Engineer: The binder covers a mostly helical face of its target, HigA family addiction module antitoxin from Pseudomonas (the sequence may be one domain). Hydrophobic patches there sit among charged side chains, with a loop near the start of the chain at one edge.
Target sequence: MSRIGMRPIHPGEILSEEFLKPLGMTTEALARSLNETEAEIGDVVSQQAGVSAGLAKKLSIQLNTTPEFWLNLQSSFDLRTAQIERG
Starting minibinder, 91 residues: MSYLRFFREFIEKFKDEDKKLYKLGQKVLKAFEKLEKEKDKISEEDYKIFIKEMREFLMEGGNSKNFEEVDEVMQLVKEIRKEIKKLKKKQ

Here is the predicted structure of the unmutated complex.
């Protein structure tokens, strides 16, 4: 498994594949529980938007993680993306 | 089964660097190997155990202060998920 050259893993992929799908939870249901629009959650799941600090806190409460979990995923994605774009 | 050898070797690299993550990775491997042996008749109980172990491994890796380790854990989780999807399609 090569680490160099692999596509970075977006937080939205983790949210969708490792949280929502295993829990049988829709983006609509998650958005409602967070008091966010379905469009905003959908943009994260479709990897069109990142996870902000505010969203990280809301996700941590609803999904029983730390806020740092989501922030670290975002930072790791940003770092890897920047590395690949320069290479 | 080159993917099991690959997963085992990947997790082994954490042994001296992140003992807690290493132990969680071993639990994921054990749970995954049990599902693979069950192939056509994967039990709901064993699948739930696998999901729990993957969640714990994922969360521990994602809480790492080392962003390279965060990326490595997420890549491994993605590869294991691919193999689980293949197993479930054969049912």
């Amino acid at each position: 498994m090569s680490r160099i050259g692999m596509r970075p893993i977006h937080p939205g992929e983790i949210l969708s594949e490792e949280f929502l799908k295993p829990l049988g939870m829709t983006t609509e249901a998650l958005a409602r529980s967070l008091n966010e629009t379905e469009a905003e959650i959908g943009d994260v799941v479709s990897q069109q938007a990142g996870v902000s600090a505010g969203l990280a806190k809301k996700l941590s409460i609803q999904l029983n993680t730390t806020p740092e979990f989501w922030l670290n995923l975002q930072s790791s994605f940003d770092l890897r993306t920047a590395q690949i774009e320069r290479g | 089964m080159s993917y099991l050898r690959f997963f085992r070797e990947f997790i082994e690299k954490f042994k001296d660097e992140d003992k807690k993550l290493y132990k969680l990775g071993q639990k994921v491997l054990k749970a995954f190997e049990k599902l693979e042996k069950e192939k056509d008749k994967i039990s709901e109980e064993d699948y739930k155990i696998f999901i729990k172990e993957m969640r714990e491994f994922l969360m521990e890796g994602g809480n790492s202060k080392n962003f390279e380790e965060v990326d490595e854990v997420m890549q491994l989780v993605k590869e294991i998920r691919k193999e689980i999807k293949k197993l479930k399609k054969k049912q």
What holds the two together?

Analyst: Mostly binder helices 3 and 4. Leu58 and Met74 meet the target's hydrophobic residues, including Ile14, while Asp71, Arg81 and Lys85 form salt bridges around them. All of this is computed: changes in binding are judged by a structure prediction model's confidence in the interface, not by lab measurement.

Engineer: The first candidate is p.Lys13Arg/p.Arg55Phe/p.Asn63Pro. Lys13, in helix 1, sits near the target's Arg3, which is also positive. In helix 3, Arg55 lies against target Phe19 and its side chain hydrogen-bonds the backbone of Glu18. Asn63's side chain hydrogen-bonds target Thr66 and the backbone of Phe69. What happens?

Analyst: Predicted binding is much weaker, so the parent sequence remains the starting design. The model finds no settled placement for the binder, leaving no new contacts to read. Proline lacks the side-chain amide behind Asn63's hydrogen bonds, a probable cost, but the three edits can't be separated.

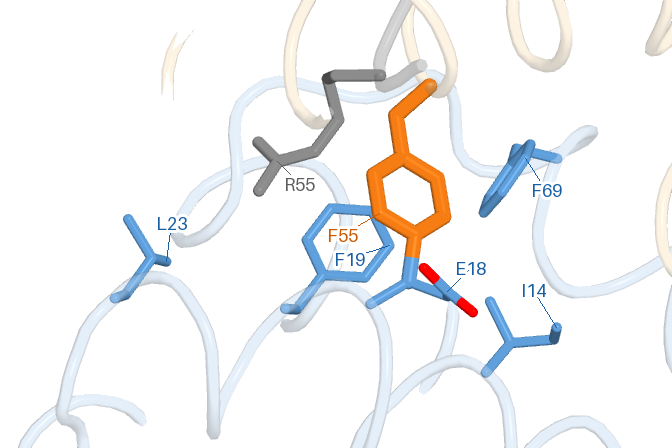
Close-up of p.Arg55Phe near target Glu18, Phe19 and Phe69, with the old side chain gray, the new one orange and the target blue. Only one of the repeated predictions is pictured each time, with dashes for its possible hydrogen bonds; only those that persist from model to model count as bonds in the text.

Engineer: Next is p.Met59Ala/p.Asn63Gln, both in helix 3. Met59 touches target Thr65 and Phe69, and Asn63 makes the hydrogen bonds just described. Does glutamine, with the same amide, serve?

Analyst: Not in this pairing: predicted binding is much weaker, and again no reliable placement emerges. The parent sequence stays. Alanine probably gives up too much of Met59's hydrophobic surface, though glutamine's extra length could also contribute.

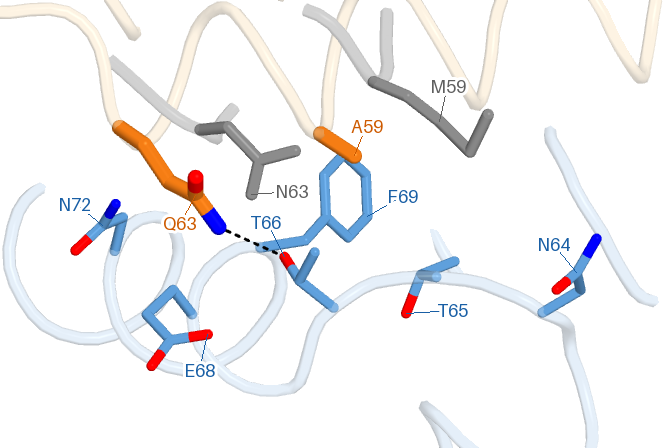
Close-up of p.Met59Ala and p.Asn63Gln near target Thr65, Thr66 and Phe69.

Engineer: What about p.Arg55Lys/p.Val70Gly? Arg55 has the Phe19 and Glu18 contacts, and Val70, in helix 4, rests on target Asn72, Leu73 and Ser76.

Analyst: The model loses the binding arrangement here too, and predicted binding is much weaker. The parent sequence is kept. Glycine removes Val70's whole side chain, a plausible loss, but the lysine edit isn't tested apart from it.

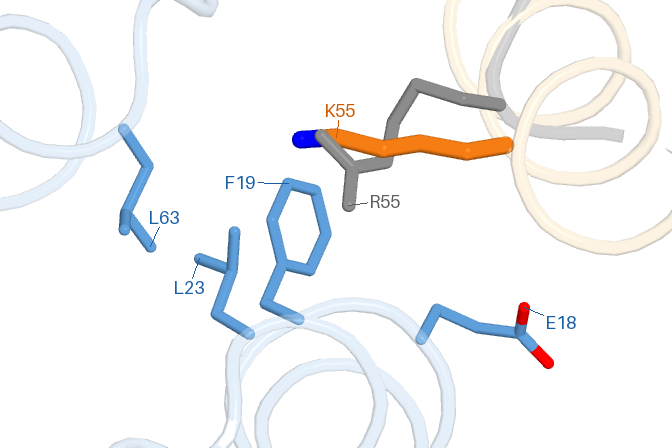
Close-up of p.Arg55Lys near target Glu18, Phe19 and Leu63.

Engineer: The next candidate is p.Tyr22Ala/p.Phe67Leu/p.Glu79Met. Tyr22, in helix 2, has no steady target contact. In helix 4, Phe67 touches target Asn72, Ser75, Ser76 and Leu79, and its backbone hydrogen-bonds Ser76. Glu79 only grazes target Met6.

Analyst: Predicted binding is stronger, and this candidate becomes the parent sequence. Leu67 releases Asn72 but keeps the other contacts and the backbone hydrogen bond. Met79 now lies against Met6, where a hydrophobic side chain plausibly suits better than a charged one. Elsewhere, Phe6 gains target Ser2 and Arg55 loses its hydrogen bond to Glu18. The gain belongs to the set, not to any one edit.

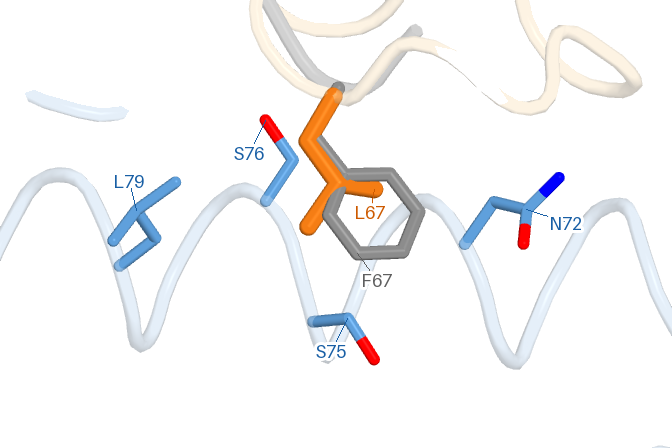
Close-up of p.Phe67Leu near target Asn72, Ser75, Ser76 and Leu79.

Engineer: On that parent, consider p.Glu68Tyr/p.Asp71Leu/p.Lys78Asn, all in helix 4. Glu68 has no steady contact. Asp71 forms a salt bridge with target Arg80, and its backbone hydrogen-bonds Ser76. Lys78 pairs with target Glu13 but sits close to the like-charged Arg7.

Analyst: Much weaker predicted binding; the parent sequence stays. Tyr68 still finds no steady contact, Leu71 touches only Ser76, and Asn78 touches Ile9. Binder Arg81 picks up a salt bridge with Glu13, but Leu58 lets go of Phe19. Neither leucine nor asparagine carries a charge to replace the lost salt bridges, which likely matters.

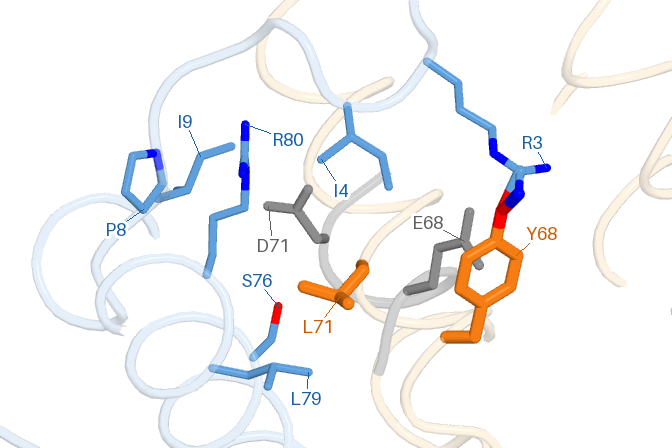
Close-up of p.Glu68Tyr and p.Asp71Leu near target Ser76, Leu79 and Arg80.

Engineer: And p.Leu67Asn/p.Gln75Phe/p.Lys78Tyr? Leu67 touches target Ser75, Ser76 and Leu79. Gln75 touches Met6 and Ile9, and its side chain hydrogen-bonds the backbone of Arg7. Lys78 has its salt bridge to Glu13.

Analyst: Predicted binding is weaker, so the parent sequence holds. Asn67 keeps only Ser76. Phe75 reaches target Arg3 and Met6, and Tyr78 reaches Arg7 and Ile9. These aromatic rings add contact, but presumably don't make up for the lost hydrogen bond and salt bridge.

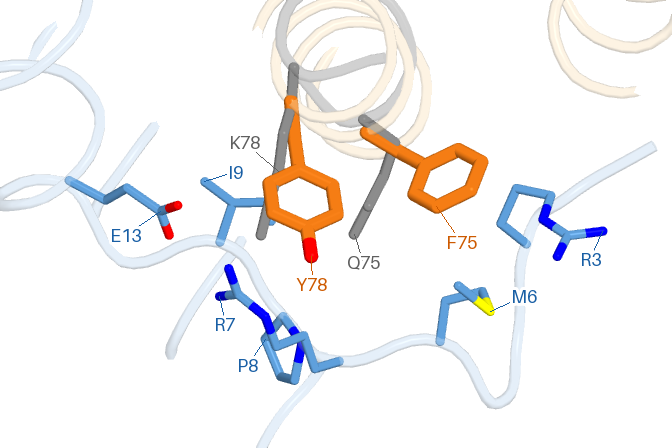
Close-up of p.Gln75Phe and p.Lys78Tyr near target Arg3, Met6, Arg7, Ile9 and Glu13.

Engineer: Now p.Gly62Arg/p.Val77His. Gly62, in helix 3, hydrogen-bonds target Asn72 through its backbone. Val77, in helix 4, touches target Glu18.

Analyst: With these edits the predicted arrangement falls apart, and predicted binding is much weaker. The parent sequence is unchanged. Arginine puts a large side chain where glycine had none, so crowding is a reasonable suspicion, with histidine's share unknown.

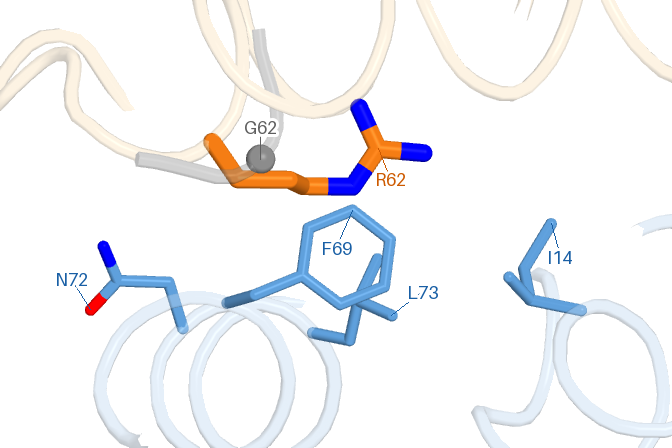
Close-up of p.Gly62Arg near target Ile14, Phe69, Asn72 and Leu73.

Engineer: A different side chain at that glycine: p.Gly62Ile/p.Asp71Phe/p.Gln75Lys. The parent contacts at stake are Gly62's backbone hydrogen bond, Asp71's salt bridge with Arg80, and Gln75's hydrogen bond to Arg7.

Analyst: Predicted binding is much weaker, and the parent sequence stays. Ile62 touches target Phe69, Asn72 and Leu73 and keeps the backbone hydrogen bond. Phe71 touches Met1 and Arg80, while Lys75 retains only Met6. The binder shifts on the target, and Ser64 loses its backbone hydrogen bond to Asn72. Added bulk at position 62 may contribute to that shift.

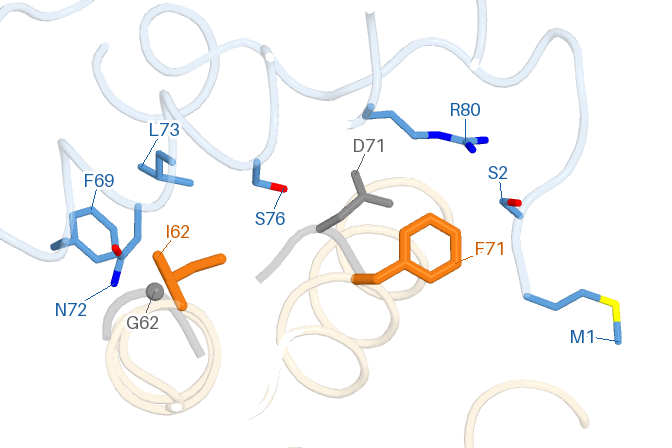
Close-up of p.Gly62Ile and p.Asp71Phe near target Met1, Phe69, Asn72, Leu73 and Arg80.

Engineer: Then p.Val70Trp/p.Lys78Asn. Val70 sits on target Asn72, Leu73 and Ser76, and Lys78 pairs with Glu13.

Analyst: The result is much weaker predicted binding, without a dependable placement to examine. The parent sequence remains. Tryptophan is far larger than valine and may not fit, but asparagine also removes Lys78's charge.

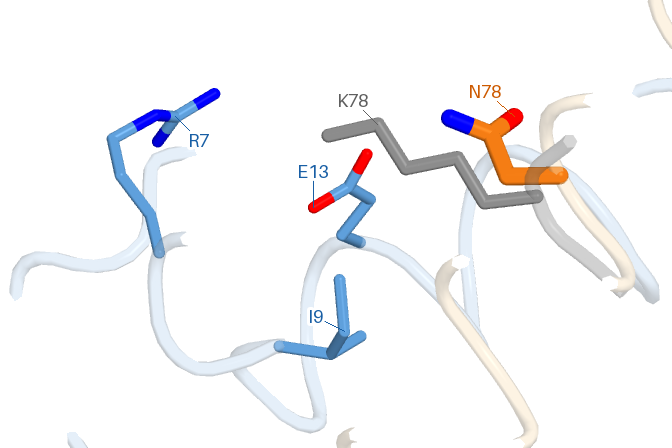
Close-up of p.Lys78Asn, laid onto the parent's pose, near target Arg7, Ile9 and Glu13.

Engineer: Next, p.Asp71His/p.Met74Leu. Asp71 holds target Arg80 and Ser76. Met74, also in helix 4, touches target Ile9, Ile14 and Leu73.

Analyst: Predicted binding is weaker, and the parent sequence is retained. Leu74 keeps all three of methionine's contacts. His71 still touches Arg80, but the salt bridge and the backbone hydrogen bond to Ser76 are gone. Losing aspartate's negative charge is the likelier problem, though the edits aren't isolated.

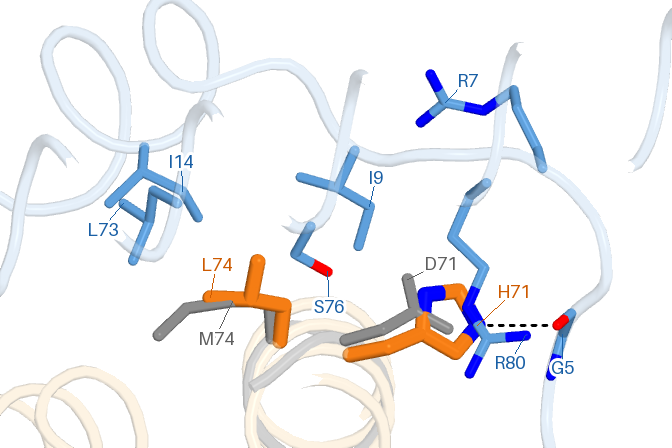
Close-up of p.Asp71His and p.Met74Leu near target Ile9, Ile14, Leu73, Ser76 and Arg80.

Engineer: What of p.Glu9Leu/p.Ser64Ile/p.Glu72Asp? Glu9, in helix 1, grazes target Ser2. Ser64, in a loop, hydrogen-bonds Asn72 through its backbone. Glu72, in helix 4, forms a salt bridge with target Arg3.

Analyst: Predicted binding is much weaker, with the binder's position left unresolved. The parent sequence stays. Aspartate keeps the negative charge on a shorter side chain, so it may reach Arg3 less well, but nothing here identifies the main culprit.

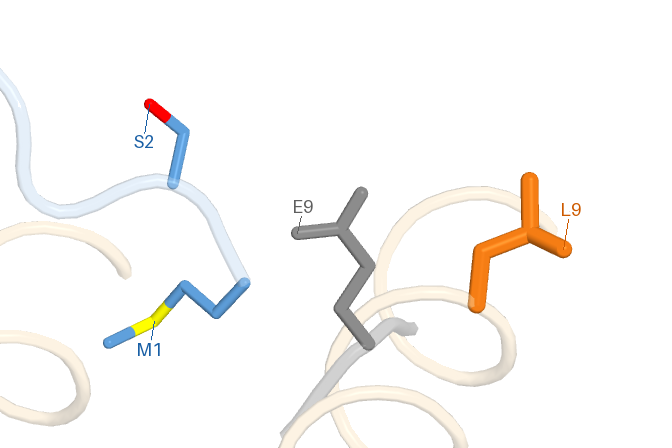
Close-up of p.Glu9Leu, laid onto the parent's pose, near target Met1 and Ser2.

Engineer: The next candidate, p.Leu67Phe/p.Met79Glu, restores the starting residues at two positions. Leu67 touches Ser75, Ser76 and Leu79; Met79 touches Met6.

Analyst: Predicted binding is weaker than the parent's, so neither edit is carried forward. Phe67 regains Asn72 and keeps leucine's contacts, while Glu79 has no steady contact. Asp71 also stops lying against Arg80. Losing Met79's hydrophobic contact plausibly outweighs the extra reach of phenylalanine.

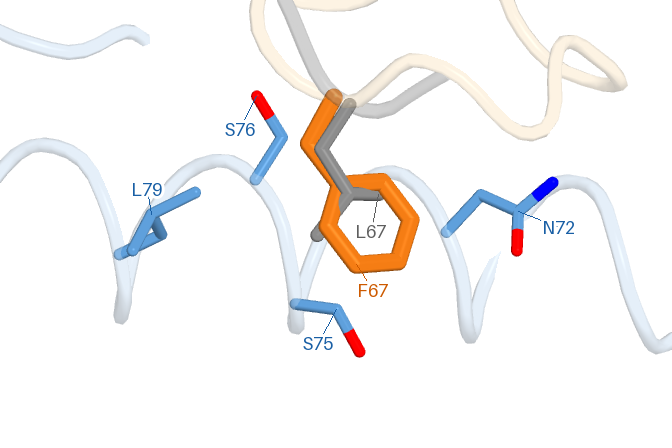
Close-up of p.Leu67Phe near target Asn72, Ser75, Ser76 and Leu79.

Engineer: Consider p.Glu9Tyr/p.Glu72Pro/p.Gln75Trp. Glu9 grazes Ser2, Glu72 pairs with Arg3, and Gln75 hydrogen-bonds the backbone of Arg7.

Analyst: This candidate has much weaker predicted binding and no trustworthy pose, so the parent sequence stands. Proline tends to disrupt a helix, and position 72 lies within one, a likely but unisolated cause.

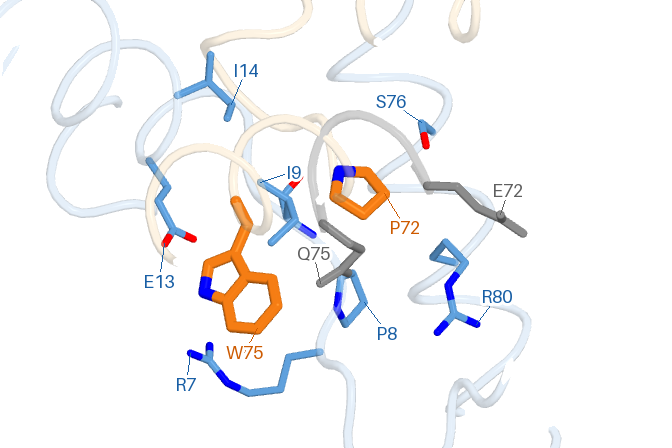
Close-up of p.Glu72Pro and p.Gln75Trp, laid onto the parent's pose, near target Arg7, Ile9 and Ile14.

Engineer: Now p.Glu9Tyr/p.Lys13Glu/p.Lys78Val. In this parent Lys13 has no steady contact, Glu9 barely reaches Ser2, and Lys78 pairs with Glu13 beside Arg7.

Analyst: Predicted binding is essentially unchanged, and the parent sequence is kept. The new Tyr9 and binder Glu13 make no steady contact. Val78 touches target Ile9, which may offset the lost salt bridge. Binder Lys82 now comes near Arg7.

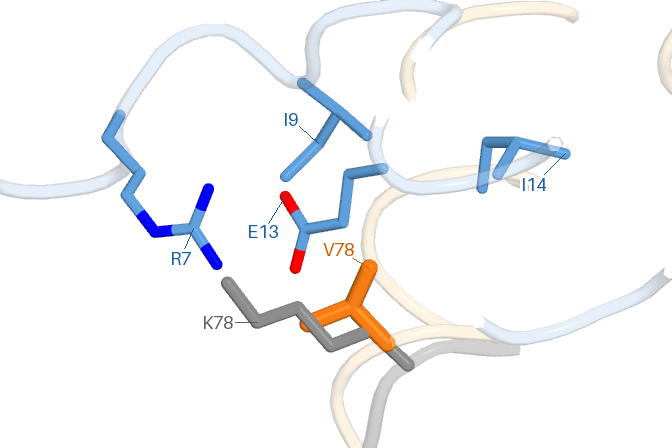
Close-up of p.Lys78Val near target Arg7, Ile9, Glu13 and Ile14.

Engineer: And p.Arg55Phe/p.Leu58Tyr/p.Met74Glu? Arg55 touches Phe19; Leu58, also in helix 3, touches Glu18, Phe19 and Phe69; Met74 touches Ile9, Ile14 and Leu73.

Analyst: Predicted binding is much weaker, and no clear binding position survives. The parent sequence stays. Glutamate places a charge among three hydrophobic target residues, a probable penalty, but the other edits may share it.

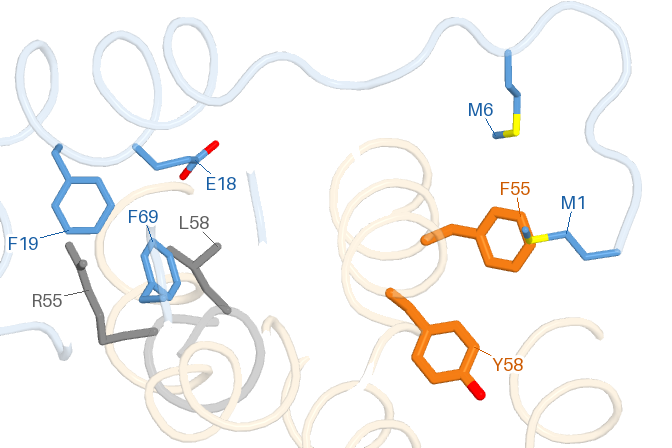
Close-up of p.Arg55Phe and p.Leu58Tyr, laid onto the parent's pose, near target Glu18, Phe19 and Phe69.

Engineer: Valine at 78 returns in p.Gln75Asn/p.Lys78Val. Gln75 touches Met6 and Ile9 and hydrogen-bonds the backbone of Arg7; Lys78 has the Glu13 salt bridge.

Analyst: Predicted binding is stronger, and this candidate becomes the parent sequence. Asn75 keeps every listed contact of glutamine, including the hydrogen bond. Val78 touches Ile9 and Glu13, and its hydrophobic side chain plausibly suits Ile9. Still, the contacts don't show which edit brings the gain.

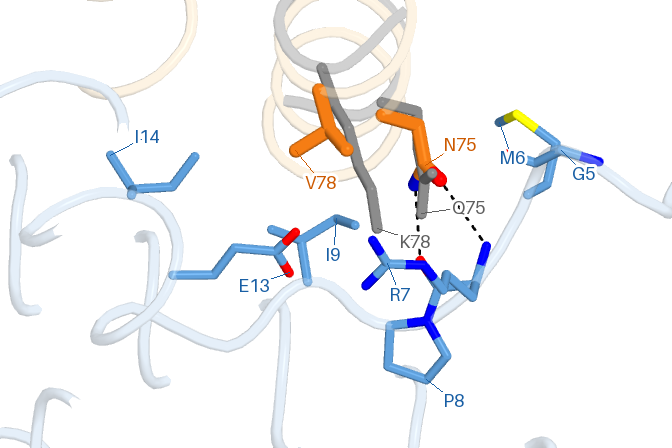
Close-up of p.Gln75Asn and p.Lys78Val near target Met6, Arg7, Ile9 and Glu13.

Engineer: On the new parent, try p.Phe6Glu/p.Val77Ala. Phe6, in helix 1, now only grazes target Gly5 and Met6, and Val77 touches Glu18.

Analyst: Predicted binding is weaker, so the parent sequence stays. Glu6 touches target Arg3, while Ala77 only brushes Glu18. Arg55 regains its hydrogen bond to Glu18's backbone, but Leu58 loses Phe19 and Phe69. Alanine's smaller side chain may leave that area less well filled.

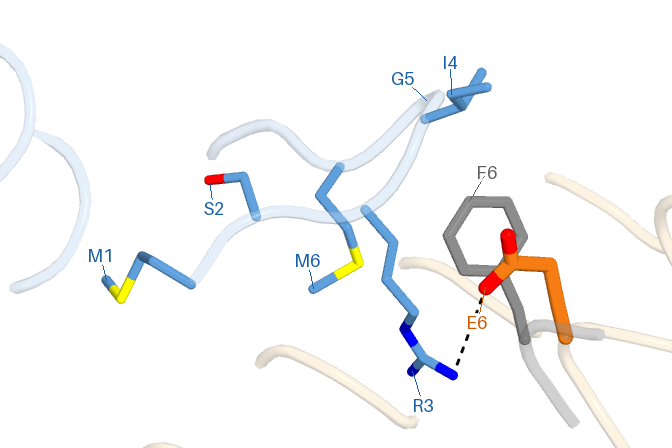
Close-up of p.Phe6Glu near target Arg3, Gly5 and Met6.

Engineer: Next is p.Gly62Ala/p.Met74Gln/p.Met79Glu. Gly62 makes its backbone hydrogen bond to Asn72, Met74 touches Ile9, Ile14 and Leu73, and Met79 grazes Gly5 and Met6.

Analyst: Predicted binding is much weaker, and the parent sequence is kept. Ala62 touches Phe69 and preserves the backbone hydrogen bond. Gln74 loses Ile14, and Glu79 has no steady contact. Leu58 also releases Phe19, and Ser64's backbone hydrogen bond disappears. Polar glutamine is probably a poorer match for Met74's hydrophobic surroundings.

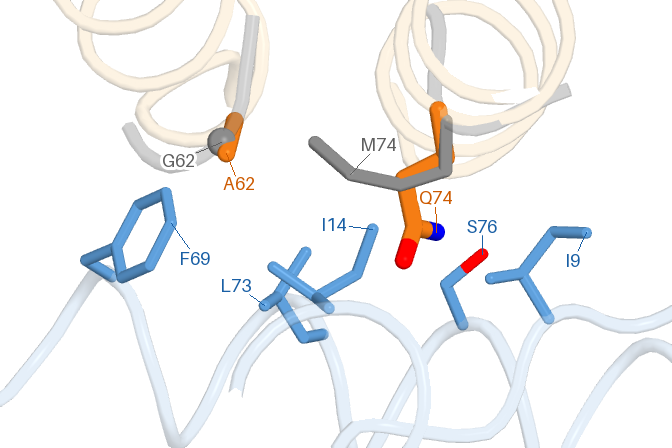
Close-up of p.Gly62Ala and p.Met74Gln near target Ile9, Ile14, Phe69 and Leu73.

Engineer: Which sequence stands at the end?

Analyst: The parent sequence from p.Gln75Asn/p.Lys78Val is the overall best, with stronger predicted binding than the starting design. It also carries p.Tyr22Ala/p.Phe67Leu/p.Glu79Met.
Final sequence: MSYLRFFREFIEKFKDEDKKLAKLGQKVLKAFEKLEKEKDKISEEDYKIFIKEMREFLMEGGNSKNLEEVDEVMNLVVMIRKEIKKLKKKQ

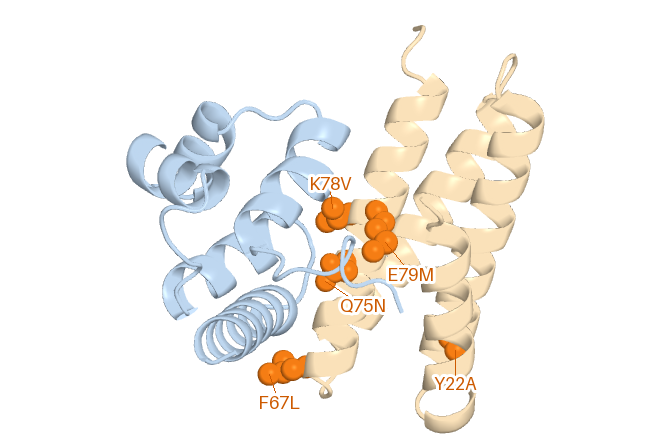
The whole final complex, with the target pale blue, the binder pale orange and the side chains that differ from the start as orange spheres.

Engineer: What does this target want from a binder?

Analyst: The predictions favor hydrophobic side chains at binder positions 58, 59, 70 and 74, facing target residues such as Ile9, Ile14, Phe19, Phe69 and Leu73. Leucine at 67 and methionine at 79 belong to a stronger set, and candidates that reverse both or put glutamate at 79 do worse. Valine at 77 also looks worth keeping.

Polar positions need more specific matches. Asn63 offers side-chain hydrogen bonds that neither tested replacement preserves in a successful candidate. Asp71 suits target Arg80, and all three uncharged replacements accompany weaker predictions. At 75, glutamine and asparagine both hold the backbone of Arg7, whereas phenylalanine, lysine and tryptophan appear only in weaker candidates. At 78, valine is tolerated or better, while asparagine and tyrosine fare poorly in their sets.

Keep Gly62: arginine, isoleucine and alanine all come with much weaker predictions. Avoid proline within helix 4, charge at 74, and extreme size changes at 70. Arg81 and Lys85 form salt bridges with target Glu18 and Glu17, and are sensible to retain, though no edit tests them. Most of these lessons come from combined edits, so they are leanings to check one position at a time.